# A minibinder against a Kalanchoe pectinesterase inhibitor domain

The target is a pectinesterase inhibitor domain-containing protein from Kalanchoe fedtschenkoi, possibly represented here by a single domain. Its site is largely helical, with tyrosines and charged side chains beside a nonpolar surface. The 63-residue minibinder meets it with its second helix and the following loop.

Target sequence: MSPLLKLSSALTALLLLHVCTSAHFSLAISDQQIQQICACTNANITNGCIQFLTDADGFKSAPDVKKLAPLVIGILSDTVNETSNYTNYLKKGKSDKGDDKLGKLYIGCAELYDRASAEVHVALEAAKAGNVAVAKDQLEESREDVHDCLIGARELNVTDASYLPARNEIVEALLDIATCVIKFAS

Starting binder: MTMKEFAKKKGLSREELYEFEKTLFEILKKKGRMPMPRNTPRSVTDEELEEAYKEFKERKKNE

In silico complex, binder last:
């Protein structure tokens, strides 16, 4: 009968429990989870998705996909809002009096991005609250609005040399990533 | 550094920022890299930012 041996064993067990508990709370989104999420995205952005989810500050420290979702949607929300501001800047630089196809494009895109900004904001708040279904639905609405702007130059048969086509491409990629993250948060 | 921090350091106006970001997007796309949002840390390298800035300045000189 050794009280010191029993105390040493209990101390070891408590230390192991403390380490395991701390490691569990410190566990981050794994590289395998990132690969699974990004495999859901369109093939042309899968590598960019992996880079984005790996490199963005705080993403690798998210404890699970449900906590990752509002971080990703937060960046999407900022990007959609910045693009909304840019479309309004483009709109102010044009006058829609008659057949100005670029002016019509920018007015339409400004309206679409105003809607997309509101929809992504609702998706962000839903994701923070753990309401995956609402977040998913609002991301889908925003995706449709952005897509309609993206194809607008082709439908109007106009060449758009502004930064808007590049902004649309960035936002569409983020929407694809966010939609896939929400899918795996379910 | 972030694109936002770089732009502030270089004193870019709002309109210059749009043209700088467009230039950077084109450079990253040629390299097969996905352009990232303005505020995403580590989305671009300092070398890529300086490359884009040199190209941006060259384009501005030819206006």
């Amino acid at each position: 009968m050794s009280p010191l041996l029993k105390l040493s064993s209990a101390l070891t067990a408590l230390l192991l429990l403390h380490v395991c508990t701390s490691a569990h709370f410190s566990l981050a989104i794994s590289d395998q989870q990132i690969q699974q999420i990004c495999a859901c995205t369109n093939a042309n952005i899968t590598n960019g998705c992996i880079q984005f989810l790996t490199d963005a500050d705080g993403f690798k420290s998210a404890p699970d996909v449900k906590k990752l979702a509002p971080l990703v949607i937060g960046i999407l929300s900022d990007t959609v809002n910045e693009t909304s501001n840019y479309t309004n800047y483009l709109k102010k630089g044009k006058s829609d009096k008659g057949d100005d196809k670029l002016g019509k494009l920018y007015i339409g895109c400004a309206e679409l991005y105003d809607r997309a900004s509101a929809e992504v904001h609702v998706a962000l708040e839903a994701a923070k609250a753990g309401n995956v279904a609402v977040a998913k639905d609002q991301l889908e609405e925003s995706r449709e609005d952005v897509h309609d702007c993206l194809i607008g130059a082709r439908e109007l048969n106009v060449t758009d040399a502004s930064y808007l086509p590049a902004r649309n491409e960035i936002v569409e990629a983020l929407l694809d990533i966010a939609t896939c993250v929400i899918k795996f948060a379910s | 550094m972030t694109m936002k921090e770089f732009a502030k350091k270089k004193g870019l106006s709002r309109e210059e920022l749009y043209e700088f970001e467009k230039t950077l997007f084109e450079i990253l796309k040629k390299k097969g890299r996905m352009p990232m949002p303005r505020n995403t840390p580590r989305s671009v390298t300092d070398e890529e930012l300086e490359e884009a800035y040199k190209e941006f300045k060259e384009r501005k000189k030819n206006e």

All structures and outcomes here are computed predictions, untested by experiment. Mutations are always in the binder, and each design is built on and compared with the current lead, initially the starting binder.

## The second helix and the loop methionines

Bearing E15R and F25M, the binder is predicted to bind much less strongly. In the current lead's second helix, Glu15 rests against target Tyr89, and Phe25 covers target Ala166, Glu169 and Ile170. The design reverses a charge and removes a ring, but has no reliable placement to show which matters more.

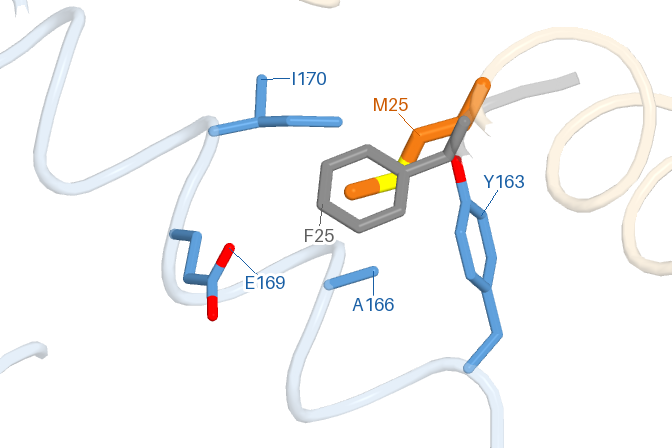
F25M beside target Tyr163, Ala166, Glu169 and Ile170, with the old side chain gray, the new one orange and target residues blue. In every panel, a dashed line is a polar contact in that particular model; some don't hold up in repeat predictions, and the text doesn't count them.

With F25A and M36D, predicted binding weakens. Binder Met36 normally lies against target Phe52, a nonpolar neighbor unlikely to welcome aspartate, while alanine removes most of Phe25. Either could contribute, though the new arrangement is uncertain.

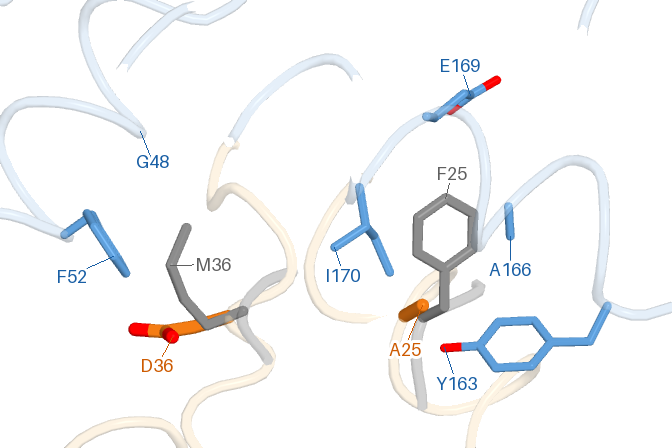
F25A and M36D near target Phe52, Ala166, Glu169 and Ile170.

Given Y18R and M34N, the design is expected to fall far short of the current lead. Binder Tyr18 originally meets target Tyr86 and Tyr89, and the loop's Met34 meets target Gly48 and Ala173. More polar replacements may suit these surfaces poorly, but no dependable pose emerges.

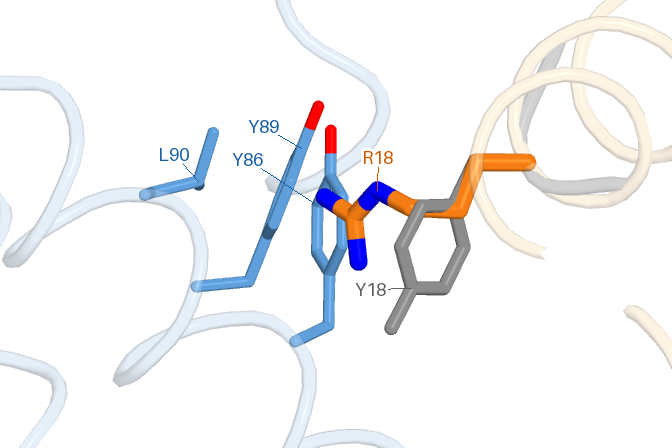
Y18R, laid onto the earlier pose, beside target Tyr86, Tyr89 and Leu90.

Bearing F25R and M34W, the binder has much lower predicted affinity. Arginine brings charge to a position facing target Ala166 and Ile170, and tryptophan may be too bulky beside target Gly48 and Ala173. With the complex unresolved, both explanations remain tentative.

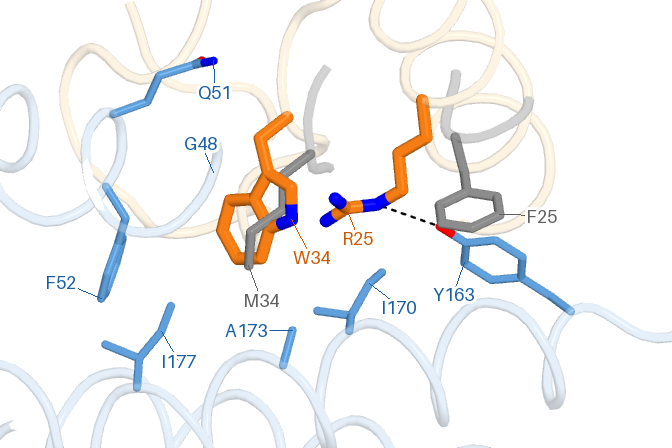
M34W and F25R near target Gly48, Phe52, Tyr163, Ile170 and Ala173.

With F25A alone, modelled binding weakens. Alanine gives up the ring's contacts with target Ala166, Glu169 and Ile170 and only grazes Tyr163. A methyl group appears too short to reach this patch from the helix.

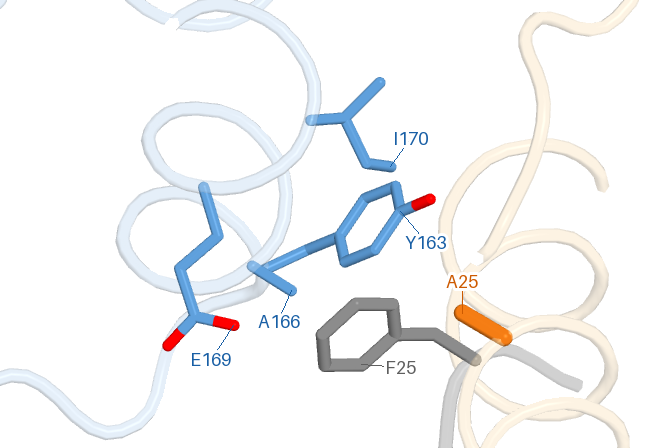
F25A beside target Tyr163, Ala166, Glu169 and Ile170.

Given F25M and M36F, the design is expected to trail the current lead. The helix loses its ring over target Ile170, while the loop gains one at the position facing target Phe52. The resulting geometry is uncertain, but keeping both positions nonpolar is apparently not enough.

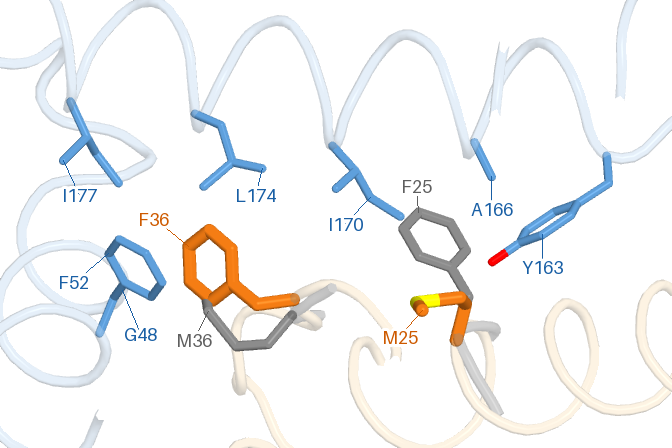
M36F and F25M near target Phe52, Ala166, Ile170 and Leu174.

## The loop and the helix's charged contacts

Bearing R38Q, the binder is predicted to bind more strongly and becomes the current lead. In the loop, Arg38 touches target Glu82 but also sits near the positive Arg167. Neutral glutamine only brushes target Tyr163 and Ile170, so relief of repulsion is a plausible cause. New contacts may also help: binder Lys4 forms a salt bridge with target Glu82, and binder Pro35 and Met36 reach target Glu169 and Ile177, respectively.

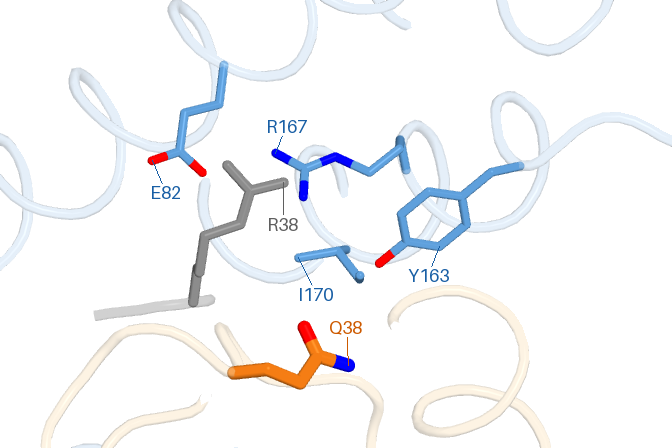
R38Q among target Glu82, Tyr163, Arg167 and Ile170.

With K22E and T40A, computed binding weakens sharply. Binder Lys22 hydrogen-bonds to the backbone of target Ala161 and lies along Ser162 and Tyr163, whereas binder Thr40 merely skims target Ile75. Glutamate cannot donate lysine's hydrogen bond, making it the likelier cause, although the design gives no trustworthy pose and neither mutation is isolated.

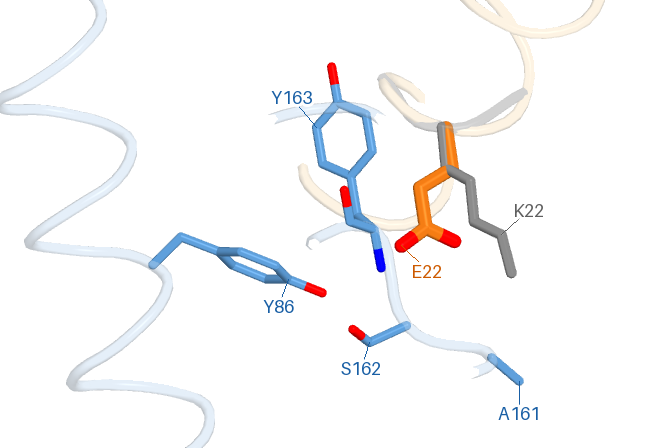
K22E, laid onto the earlier pose, near target Tyr86, Ala161, Ser162 and Tyr163.

Given P35L and M36F, the design is expected to surpass the current lead, and both mutations are carried forward. Leu35 loses proline's contact with target Glu169 and makes only glancing ones. Phe36 keeps methionine's target partners, Phe52 and Ile177, and adds Gly48, Ala173 and Leu174, while binder Met34 moves from target Gly48 to Ile170. The ring seems to fill this nonpolar surface better, but removing proline may also help the loop settle.

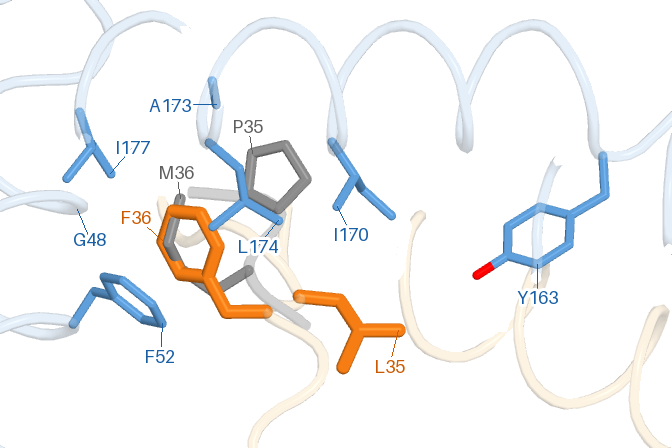
M36F and P35L near target Gly48, Phe52, Ile170, Leu174 and Ile177.

Bearing E21Q and K22R, the binder is predicted to bind far less strongly. Both new side chains still touch target Tyr163. However, binder Glu21's salt bridge to target Arg167 and hydrogen bond to Tyr163 disappear, as does binder Lys22's bond to target Ala161. Packing alone apparently cannot replace these polar interactions.

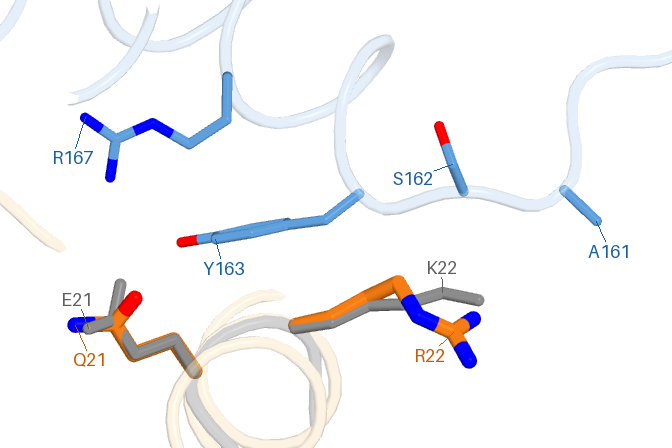
K22R and E21Q beside target Ala161, Ser162, Tyr163 and Arg167.

With M3L and N39Q, predicted binding improves, giving a new current lead. Position 3, in the first helix, has no stable target contact before or after. In the loop, Asn39 scarcely reaches target Asp57, whereas the longer Gln39 hydrogen-bonds to the backbone of target Phe52 and rests against Phe52 and Ala56. Binder Arg42 also gains a salt bridge with target Asp57, though binder Phe36 and Pro37 lose some packing. These contacts point toward N39Q without excluding a role for M3L.

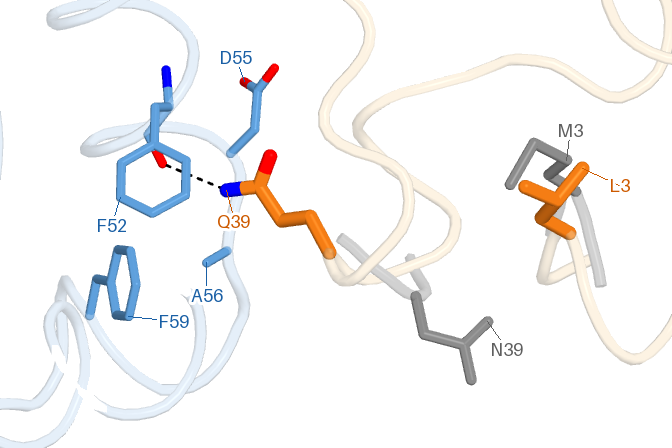
N39Q and M3L, with target Phe52, Asp55, Ala56 and Phe59.

Given Q38N, the design is expected to roughly equal the current lead, which is retained. The shorter amide leaves target Asp78 and Thr79 for Phe52, and binder Gln39 loses its hold on that residue. Binder Phe36 and Pro37 regain target Ile177 and Leu174, respectively, so gains and losses may cancel.

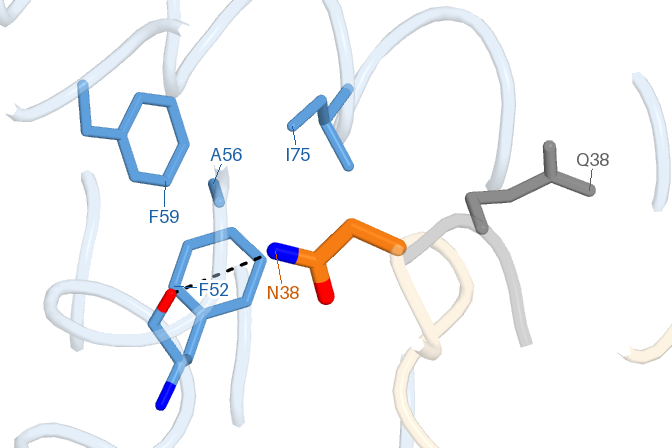
Q38N near target Phe52, Ala56, Phe59 and Ile75, with the old binder laid onto the new pose.

## The helix face and its loop neighbors

Bearing F25A and M34S, the binder has much weaker predicted affinity. In the current lead, Phe25 and Met34 both cover target Ile170. Shortening both probably uncovers that nonpolar side chain, although the design cannot be placed with confidence.

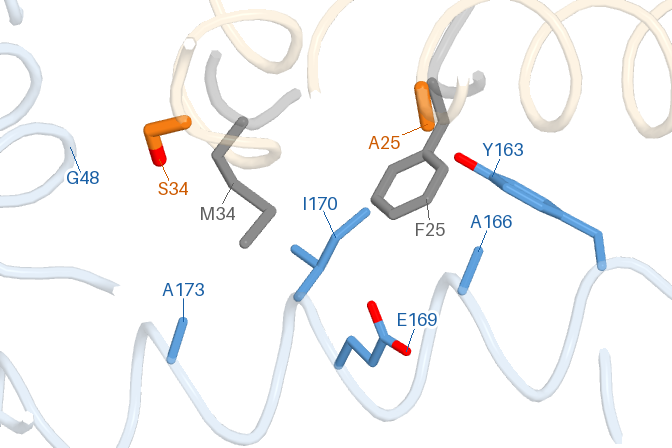
F25A and M34S near target Gly48, Ala166, Ile170 and Ala173.

With E15R and E21I, modelled binding weakens greatly. Arg15 keeps only a faint contact with target Tyr89. Ile21 still leans on target Tyr163 but can neither hydrogen-bond to it nor pair with Arg167. This again suggests a need for the carboxylate at binder position 21, though E15R may share the cost.

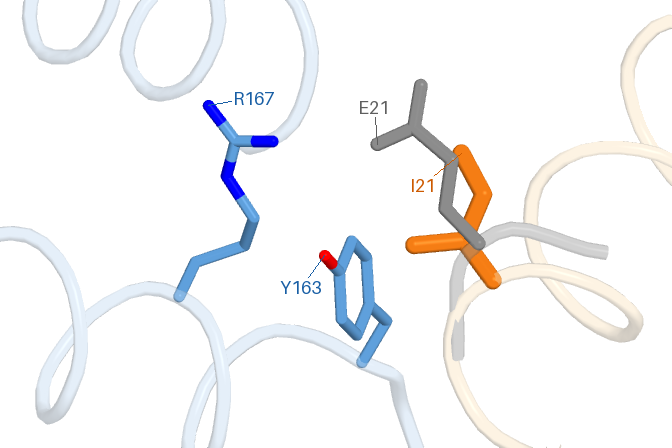
E21I beside target Tyr163 and Arg167.

Given E15D, the design is expected to bind about as well as the current lead and is not adopted. Aspartate stays against target Tyr89 and adds a hydrogen bond to it. The position seems to accept either acid, with no evident benefit from the extra bond.

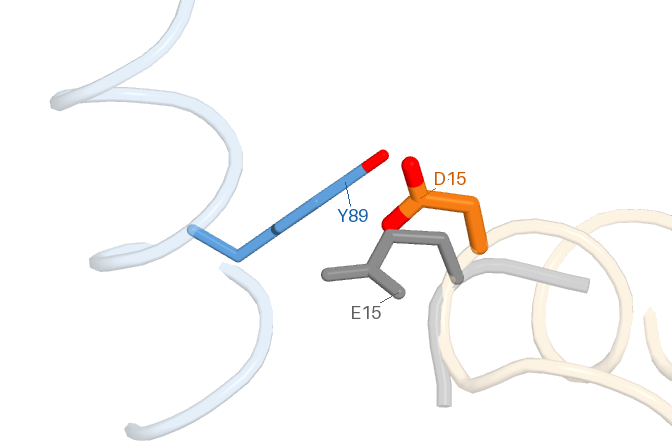
E15D beside target Tyr89.

Bearing E21D, the binder is predicted to bind much less strongly. Aspartate keeps the hydrogen bond to target Tyr163 and the salt bridge with Arg167, so its own contacts do not explain the loss. The binder shifts, however, and its Lys22, Phe25 and Met34 lose target Ser162, Glu169 and Ile170, respectively, while other contacts form. The shorter acid may reach its partners at the expense of the surrounding fit.

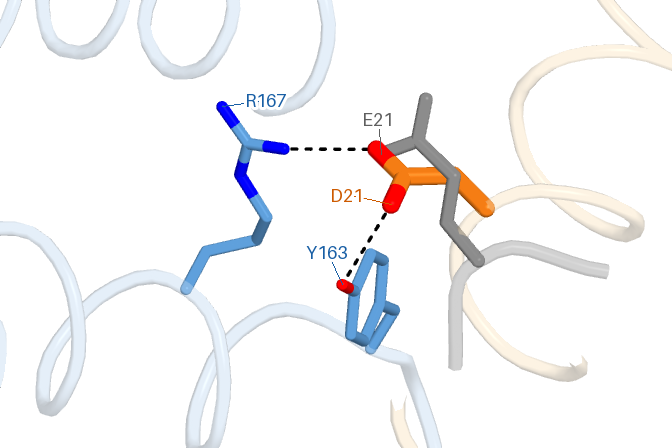
E21D beside target Tyr163 and Arg167.

With Y18M and L35R, computed binding drops steeply. Methionine removes the ring that meets target Tyr86 and Tyr89, and arginine adds charge where leucine brushes target Tyr163 and Ile170. No reliable complex results. As with Y18R, losing aromatic packing is a plausible cause, but a second mutation clouds the comparison.

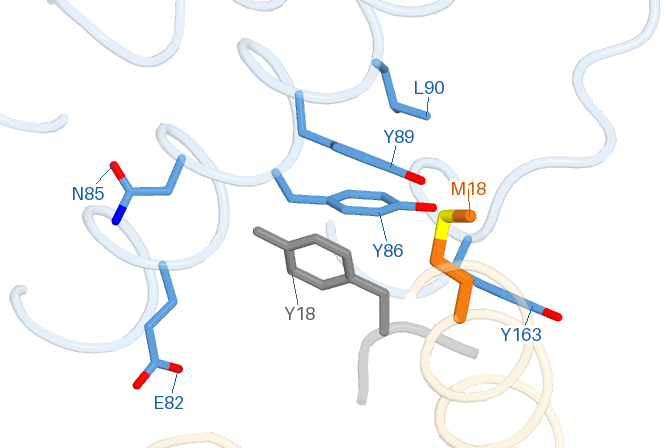
Y18M among target Asn85, Tyr86, Tyr89 and Leu90.

Given F25L, the design is expected to fall far below the current lead. Leucine settles against target Tyr163 instead of Ala166, Glu169 and Ile170. The binder shifts, and its Pro37 also leaves target Ile170. A branched side chain apparently cannot reproduce the flat ring's coverage, despite being nonpolar.

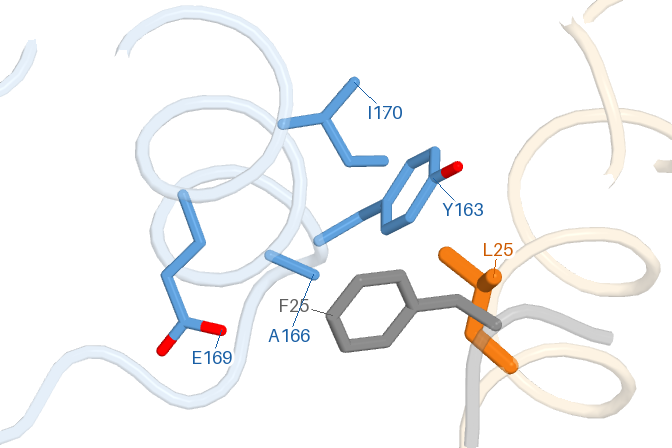
F25L beside target Tyr163, Ala166, Glu169 and Ile170.

## The whole interface

The best design combines M3L, P35L, M36F, R38Q and N39Q and is predicted to bind far more strongly than the starting binder.

Final binder: MTLKEFAKKKGLSREELYEFEKTLFEILKKKGRMLFPQQTPRSVTDEELEEAYKEFKERKKNE

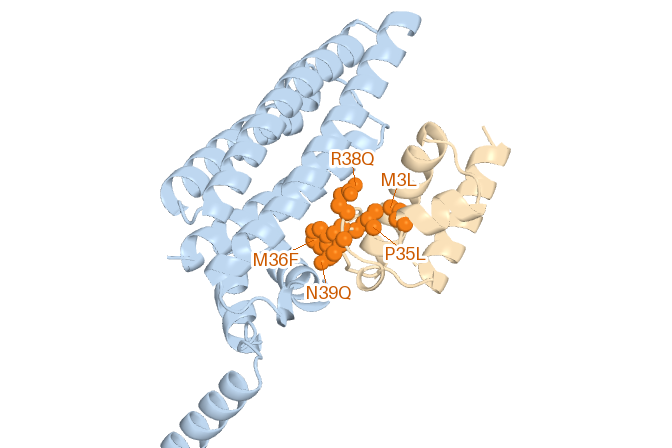
The final complex, with the target pale blue, the binder pale orange and the mutated side chains as orange spheres.

The predictions favor preserving the binder's second helix. The clearest preferences are phenylalanine at 25, over target Ala166, Glu169 and Ile170, and glutamate at 21, reaching target Tyr163 and Arg167. Paired mutations also suggest keeping Tyr18 against target Tyr86 and Tyr89, and Lys22 at the backbone of target Ala161. Binder position 15 accepts either acid.

In the binder's loop, they favor a neutral amide at 38 and, in the combinations tried, phenylalanine at 36 and glutamine at 39, both engaging target Phe52. Met34 is worth retaining on the same paired evidence. They argue against arginine at 38 near target Arg167, against shortening or neutralizing binder Glu21, and against exchanging binder Phe25 for a small, aliphatic or charged side chain.